User: Here is a nanobody designed against adenosylcobinamide kinase from Bacillales.
Target: MQLVIGGAFSGKRKIVRERNRTFSWVSAYEGDMVEDWRTEWLEGTTLVLEGWEQWIASCLKKIENNDDIRKEFKALFQILIEEEEKRNNRVVLIMLDIGKGIVPIDKDDRRLRDIAGWIAQDAAQFAVQVEYVWNGLSRRLK
Starting design: QVQLVETGGGLVQPGGSLRLSCTASGFIISTHIPTWYRQAPGKQRELVAVILAALKIINYTDSVRGRFTISRDNTKNMVYLQMNSLKPEDTAVYYCNVDSGDSWGQGTQVTVSS

The two are predicted to dock like this:
Amino acid sequence: MQLVIGGAFSGKRKIVRERNRTFSWVSAYEGDMVEDWRTEWLEGTTLVLEGWEQWIASCLKKIENNDDIRKEFKALFQILIEEEEKRNNRVVLIMLDIGKGIVPIDKDDRRLRDIAGWIAQDAAQFAVQVEYVWNGLSRRLK
Amino acid sequence: QVQLVETGGGLVQPGGSLRLSCTASGFIISTHIPTWYRQAPGKQRELVAVILAALKIINYTDSVRGRFTISRDNTKNMVYLQMNSLKPEDTAVYYCNVDSGDSWGQGTQVTVSS
Repeated sequence: MQLVIGGAFSGKRKIVRERNRTFSWVSAYEGDMVEDWRTEWLEGTTLVLEGWEQWIASCLKKIENNDDIRKEFKALFQILIEEEEKRNNRVVLIMLDIGKGIVPIDKDDRRLRDIAGWIAQDAAQFAVQVEYVWNGLSRRLK
Repeated sequence: QVQLVETGGGLVQPGGSLRLSCTASGFIISTHIPTWYRQAPGKQRELVAVILAALKIINYTDSVRGRFTISRDNTKNMVYLQMNSLKPEDTAVYYCNVDSGDSWGQGTQVTVSS
């Protein structure tokens, strides 16, 4: 499993799309649910999952305990790694780095920032490759 | 203090059905990730089914997909495994667990034999 992370408008999507591969793309920005990977992942393709902050925000509306949400995303990453091995194809996570900048005043925005940061750290621990993207450039962190 | 008790196992013919139950005590199941595992003789314990309730994902191991259904009843603090179209390969001790914890109950034996 690979992680591509960076700020808004950093070029994360472009960096991934310019790889010489065929992709199955699941995006919260297009209204996809995170579970749609089961039906959208075409055989012989690299799976891309993006818009994690929107899927996390959805969970925050329903569940008060951040650790309960964090546990579920960890379990999902483990499922995706198993599917990657079974299919012999790569999974790429594209995550927005929302932990940058001034801490939000609104409690709900602070909560999202905090849990998204923890989930990105967990994803980085599961990933075999981590790239940070800024200004259309990337650096391999792992 | 935390306890998980599995019930509903037994001997059944191939093609039969069983419903396993898991009763939780000392905690509330809805704040955890309920799972079913099984262990066949001489094999390692394997994941069978998991509920990711916040993500609205239910995942099964491939050998049971379409035959088994995991569910929960939060008002009764219980987790279920409905097992249909049972095969001899499903013969195992079945365990429920939460959050991939290290504490296991005694499990419930399922034997599928003609």
How does it sit?

Model: Mostly against target helices. The binder's CDR2 lays Leu52, Ala54, Leu55 and Ile57 on a surface around the target's Glu72 and Leu76, and its backbone hydrogen-bonds to Glu72. The binder's Ile33 (CDR1) and Asp99 (CDR3) meet the target's Lys71. Numbering runs sequentially along each chain, not by an antibody scheme. All structures and outcomes here are computed, not measured.

User: Could you tell me whether swapping the binder's Ala53 to Pro makes it a weaker binder?

Model: Yes, far weaker by prediction. This CDR2 alanine has a backbone hydrogen bond to the target's Glu72. The variant cannot be placed reliably, so the cause is unclear. The starting design stays.

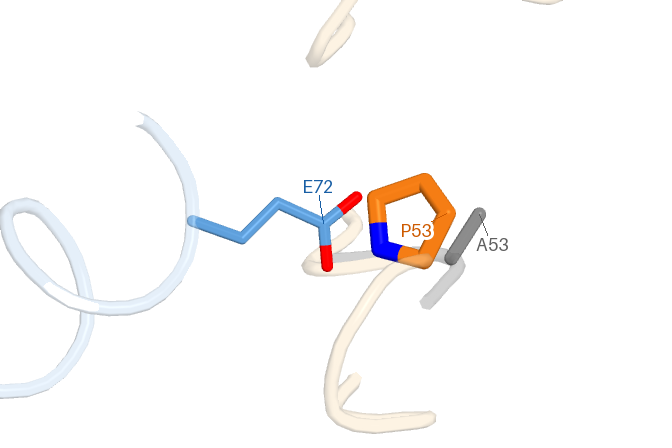
Ala53 to Pro, overlaid on the earlier pose near Glu72, with the old side chain gray, the new one orange and target residues blue. Only one of the repeated predictions is pictured each time, with dashes for its possible hydrogen bonds; only those that persist from model to model count as bonds in the text.

User: What happens to binding if we go with Ser100 to Tyr?

Model: It is predicted to improve. In CDR3, serine makes no lasting contact, while tyrosine rests on the target's Ala75, probably covering a small nonpolar patch. This becomes the best design so far, the base for the next swap.

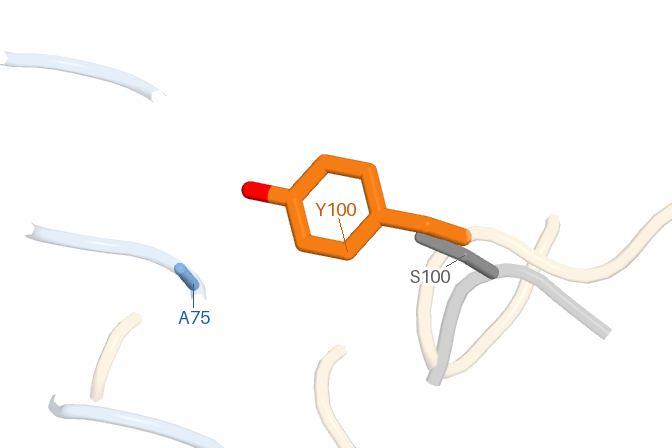
Ser100 to Tyr beside the target's Ala75.

User: Does Leu52 to Tyr weaken binding?

Model: Yes, sharply, in the model. Leucine fits against the target's Glu72, Ala75 and Leu76. With tyrosine no dependable placement emerges, perhaps because the ring is too bulky. Leu52 stays.

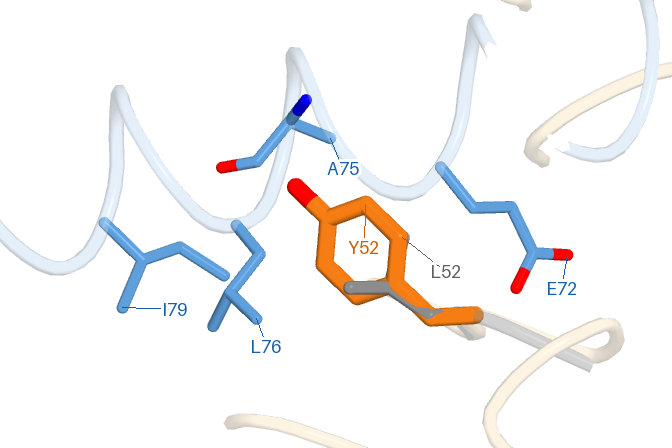
Leu52 to Tyr, overlaid on the earlier pose near the target's Glu72, Ala75, Leu76 and Ile79.

User: Would Leu52 to Val with Tyr100 to Phe make a weaker binder?

Model: Not weaker, just about equivalent in prediction. The shorter valine keeps the target's Glu72 and Ala75 but loses Leu76, while phenylalanine keeps Ala75 and adds Gln78. Gains and losses may cancel, and neither swap is kept.

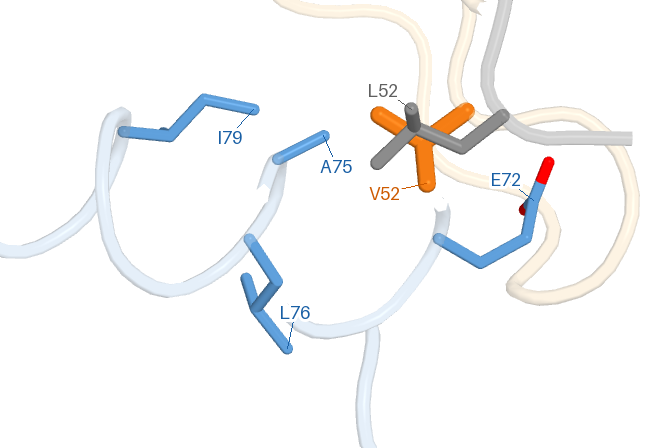
Leu52 to Val beside the target's Glu72, Ala75, Leu76 and Ile79.

User: What happens with Asp99 to Asn?

Model: Predicted binding gets weaker. Aspartate forms a salt bridge with the target's Lys71, which asparagine only grazes. Their shapes are similar, so the charge seems to matter. Asp99 stays.

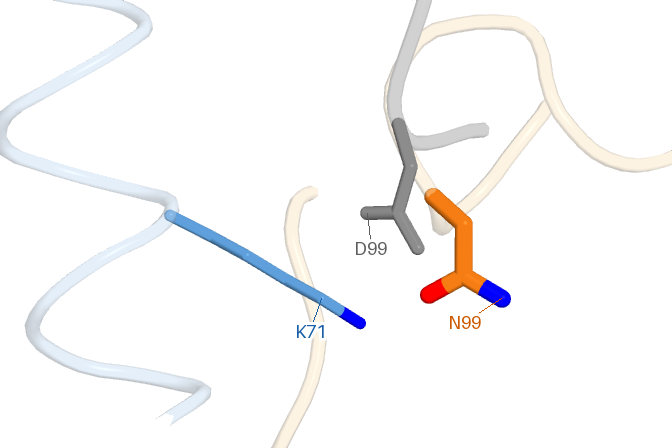
Asp99 to Asn beside the target's Lys71.

User: Does Asn59 to Arg weaken binding?

Model: Yes, it is expected to. This CDR2 asparagine hydrogen-bonds to the target's Arg38. Arginine gives that up, forms salt bridges with the target's Glu82 and Glu83, and nears its positive Lys86. The new bridges apparently fail to compensate, so Asn59 stays.

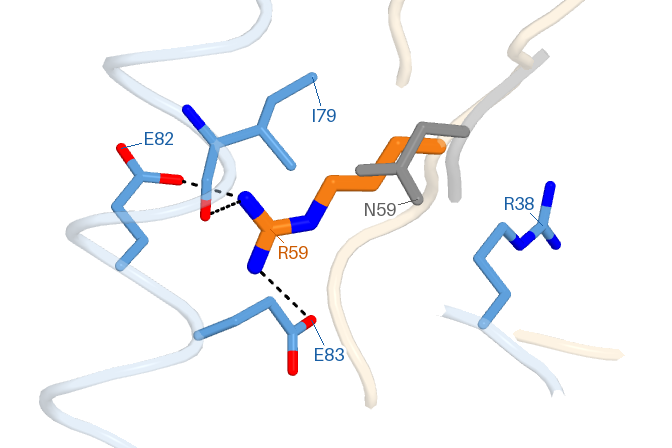
Asn59 to Arg among the target's Arg38, Ile79, Glu82 and Glu83.

User: Might Ile57 to Thr make it a weaker binder?

Model: Yes, a much weaker one in the model. Isoleucine lies against the target's Glu35 and Leu76, while the smaller, more polar threonine only brushes Glu35. Lost hydrophobic packing is the likely cost. Ile57 stays.

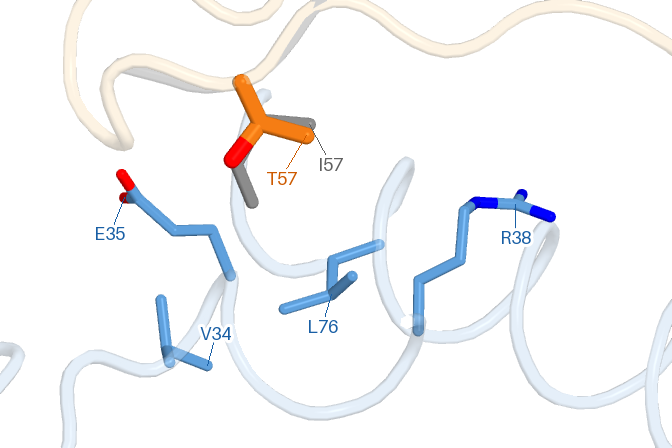
Ile57 to Thr near the target's Val34, Glu35, Arg38 and Leu76.

User: What if we combine Ile57 to Thr with Asp99 to Asn?

Model: Predicted binding gets far weaker. Thr57 again misses the target's Leu76, and Asn99 loses its hold on Lys71. Each swap hurts alone, and the pair is dropped too.

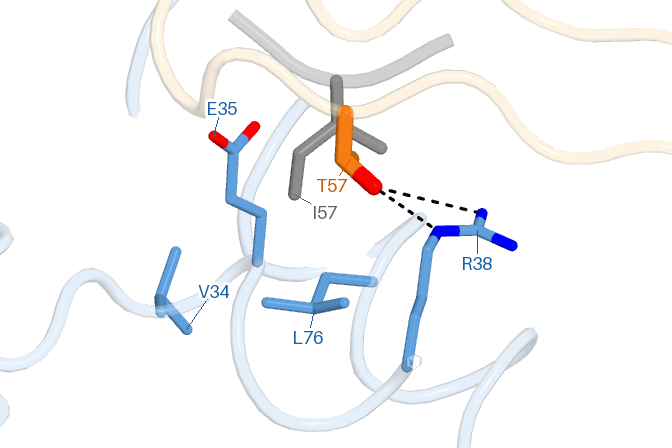
Ile57 to Thr, from the paired swap, near the target's Val34, Glu35, Arg38 and Leu76.

User: Does Ala54 to Arg with Asp99 to Gln weaken binding?

Model: Yes, greatly, by prediction. Alanine touches the target's Ile63 and Glu72, and aspartate pairs with its Lys71. The variant has no trustworthy placement. A long, charged residue beside Ile63 or the missing negative charge could be responsible. Neither swap is kept.

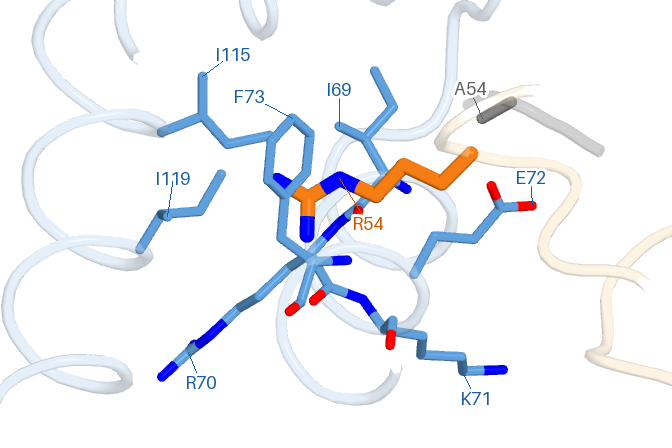
Ala54 to Arg, overlaid on the earlier pose near target residues including Ile69, Lys71, Glu72 and Phe73.

User: Would Ala54 to Ile make a weaker binder?

Model: Not weaker; predicted stronger, in fact. Isoleucine keeps alanine's contacts, including the backbone hydrogen bond to the target's Glu72, and adds its Cys59, Asp68 and Ile69. It seems to fill a largely nonpolar hollow. With Ile54 and Tyr100, this is the best design so far.

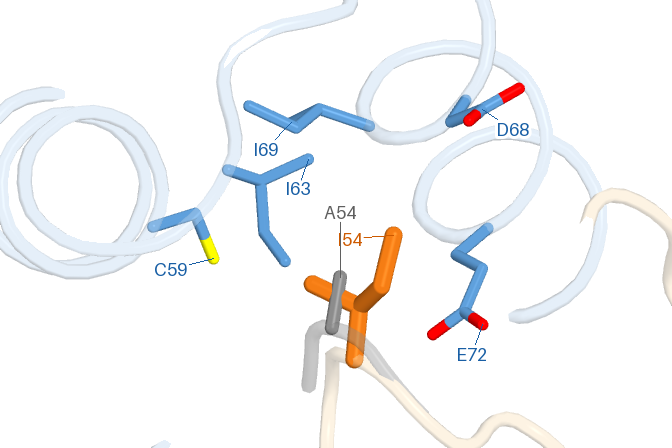
Ala54 to Ile among the target's Cys59, Ile63, Asp68, Ile69 and Glu72.

User: What happens if we go with Ile54 to Leu and Tyr100 to Ser?

Model: Computed binding gets weaker. Leucine keeps isoleucine's partners except the target's Asp68, and serine lets go of Ala75. Tyrosine's earlier gain suggests its removal contributes, but leucine's share is unknown. Both swaps are discarded.

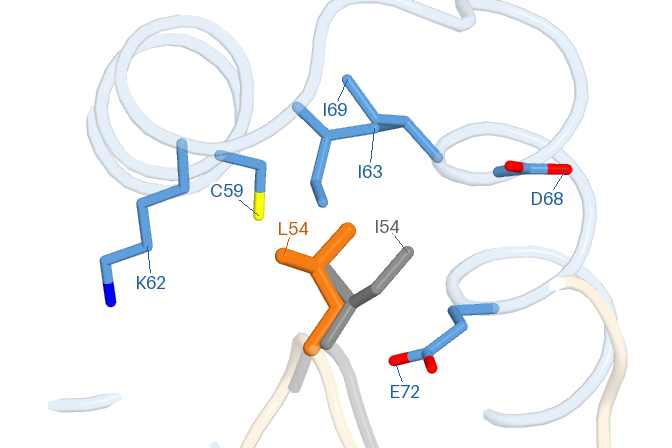
Ile54 to Leu near the target's Cys59, Ile63, Asp68, Ile69 and Glu72.

User: Does Tyr100 to Phe alone weaken binding?

Model: No, predicted binding looks about the same. Both rings cover the target's Ala75, suggesting that the hydroxyl adds little. Tyr100 stays.

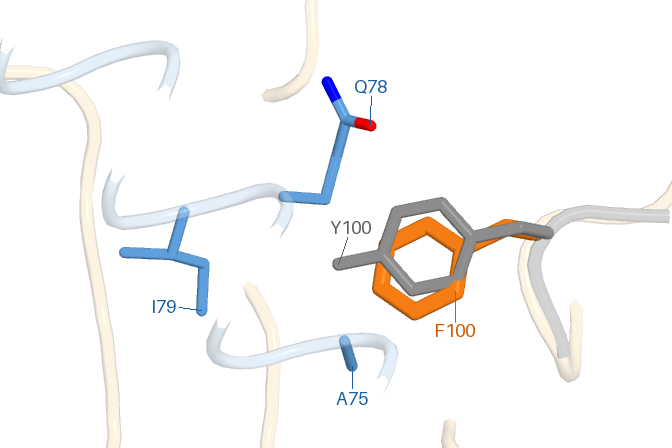
Tyr100 to Phe near the target's Ala75, Gln78 and Ile79.

User: Is the binder weaker with Asp99 to Asn and Tyr100 to Asp?

Model: Yes, weaker in the model. The salt bridge to the target's Lys71 passes from position 99 to Asp100, but the ring on Ala75 is gone. The relocated charge apparently cannot replace both original contacts, so neither swap is kept.

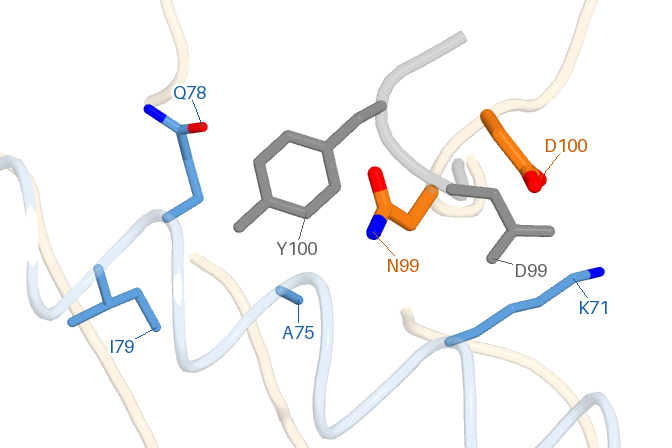
Asp99 to Asn and Tyr100 to Asp near the target's Lys71, Ala75, Gln78 and Ile79.

User: What happens with the binder's Pro34 to Gln and Ala53 to Pro?

Model: Predicted binding improves. Position 34, in CDR1, has no stable target contact either way. Pro53 trades a backbone hydrogen bond for packing against the target's Glu72, and the binder's Thr31 gains a hydrogen bond to the target's Asp68.

Pro53 fared badly earlier, so context seems to matter, but Gln34, Ile54 and Tyr100 are all new since then, and the contacts do not explain the reversal. Both swaps join the best design so far.

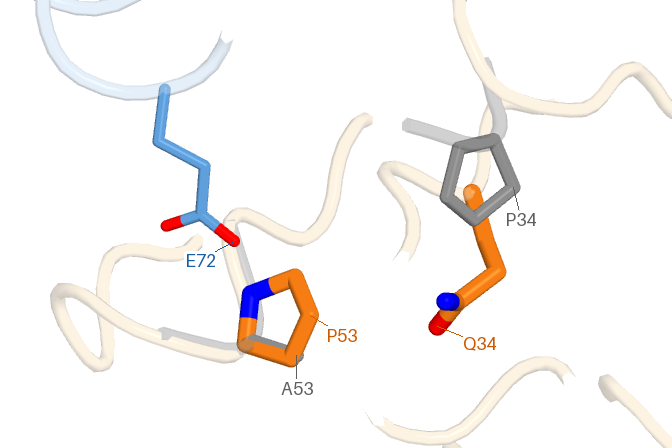
Ala53 to Pro and Pro34 to Gln, with the target's Glu72.

User: Does Ile33 to Tyr weaken binding?

Model: Yes, heavily, by prediction. Isoleucine nestles against the target's Lys71 and Glu72. Tyrosine keeps Lys71 but exchanges Glu72 for Ala75, so the ring may fit this spot poorly. Ile33 stays.

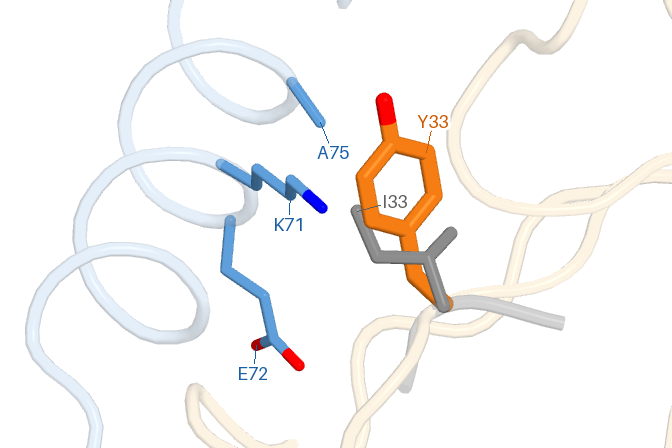
Ile33 to Tyr beside the target's Lys71, Glu72 and Ala75.

User: Would Ile54 to Pro with Leu55 to Val make a weaker binder?

Model: Yes, far weaker in the model, with no reliable placement. Both original residues make backbone hydrogen bonds to the target's Glu72, and Leu55 also contacts its Val34, Phe73 and Leu76. Proline has no backbone NH to donate and valine is shorter, so either could be responsible. Neither is kept.

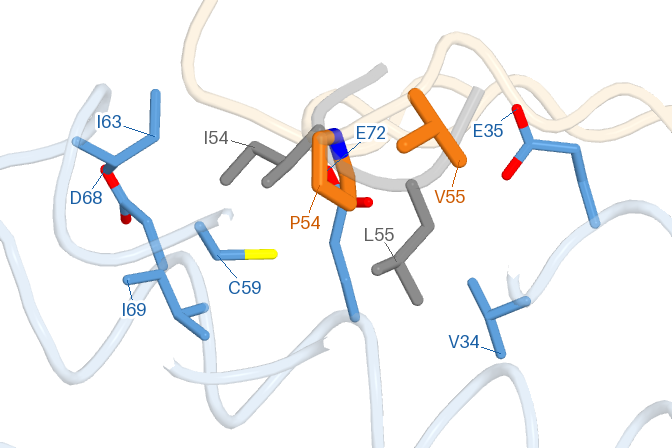
Ile54 to Pro and Leu55 to Val, overlaid on the earlier pose near target residues including Val34, Ile63, Ile69 and Glu72.

User: What happens if we go with Ile33 to Asn?

Model: Predicted binding gets much weaker. Asparagine only skims the target's Lys71, Glu72 and Ala75, and the binder's Asn59 shifts its hydrogen bond from the target's Arg38 to Glu83. Together with tyrosine's result, this suggests a need for a compact nonpolar side chain. Ile33 stays.

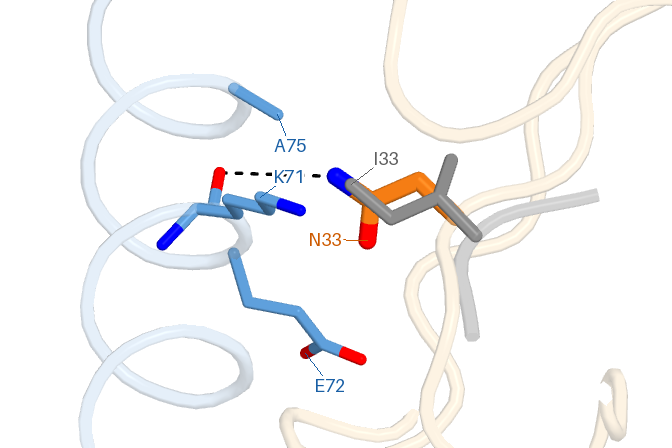
Ile33 to Asn beside the target's Lys71, Glu72 and Ala75.

User: Does Leu55 to Met with Asp99 to Trp weaken binding?

Model: Yes, it is predicted to. Methionine keeps leucine's contacts except the target's Val34. Tryptophan abandons the Lys71 salt bridge for the target's Ala75 and Gln78, while the binder's Tyr100 leaves Ala75. The lost bridge fits the Asn99 result, but the swaps cannot be separated here. Neither is kept.

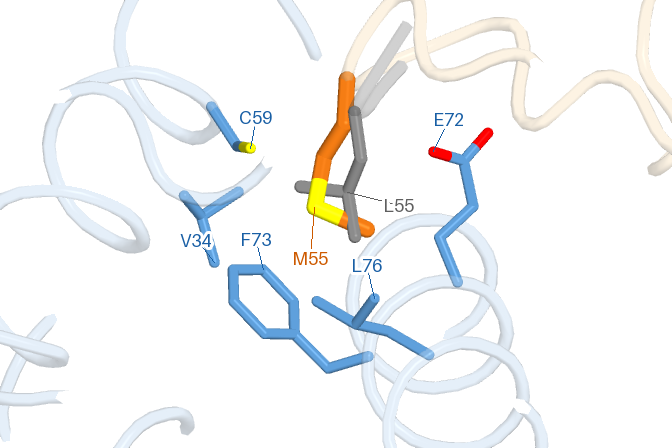
Leu55 to Met near the target's Val34, Cys59, Glu72, Phe73 and Leu76.

User: Which design comes out best overall?

Model: The one carrying Gln34, Pro53, Ile54 and Tyr100. It is predicted to bind far better than the start, with a confidently modelled interface.
Final design: QVQLVETGGGLVQPGGSLRLSCTASGFIISTHIQTWYRQAPGKQRELVAVILPILKIINYTDSVRGRFTISRDNTKNMVYLQMNSLKPEDTAVYYCNVDYGDSWGQGTQVTVSS

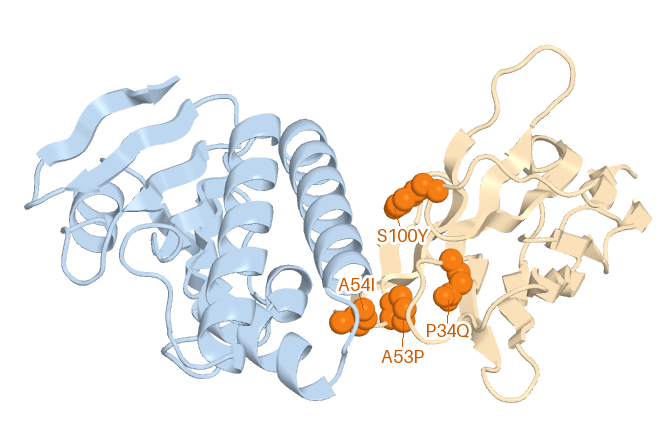
The whole final complex, target pale blue and binder pale orange, with side chains that differ from the start as orange spheres.

User: What does this target want from a binder?

Model: The predictions favor aliphatic side chains around the target's Glu72 and Leu76: isoleucine at binder positions 33, 54 and 57, and leucine at 52 and 55, with the backbone of 54 and 55 hydrogen-bonding to Glu72. They also favor an aromatic ring at 100 over the target's Ala75, aspartate at 99 for its Lys71, and asparagine at 59 for its Arg38.

They disfavor tyrosine at 33 or 52, small polar residues at 33 or 57, arginine at 59, and losing the charge at 99. Pro53 is favored only alongside Gln34, Ile54 and Tyr100, so it should not be assumed to help on its own.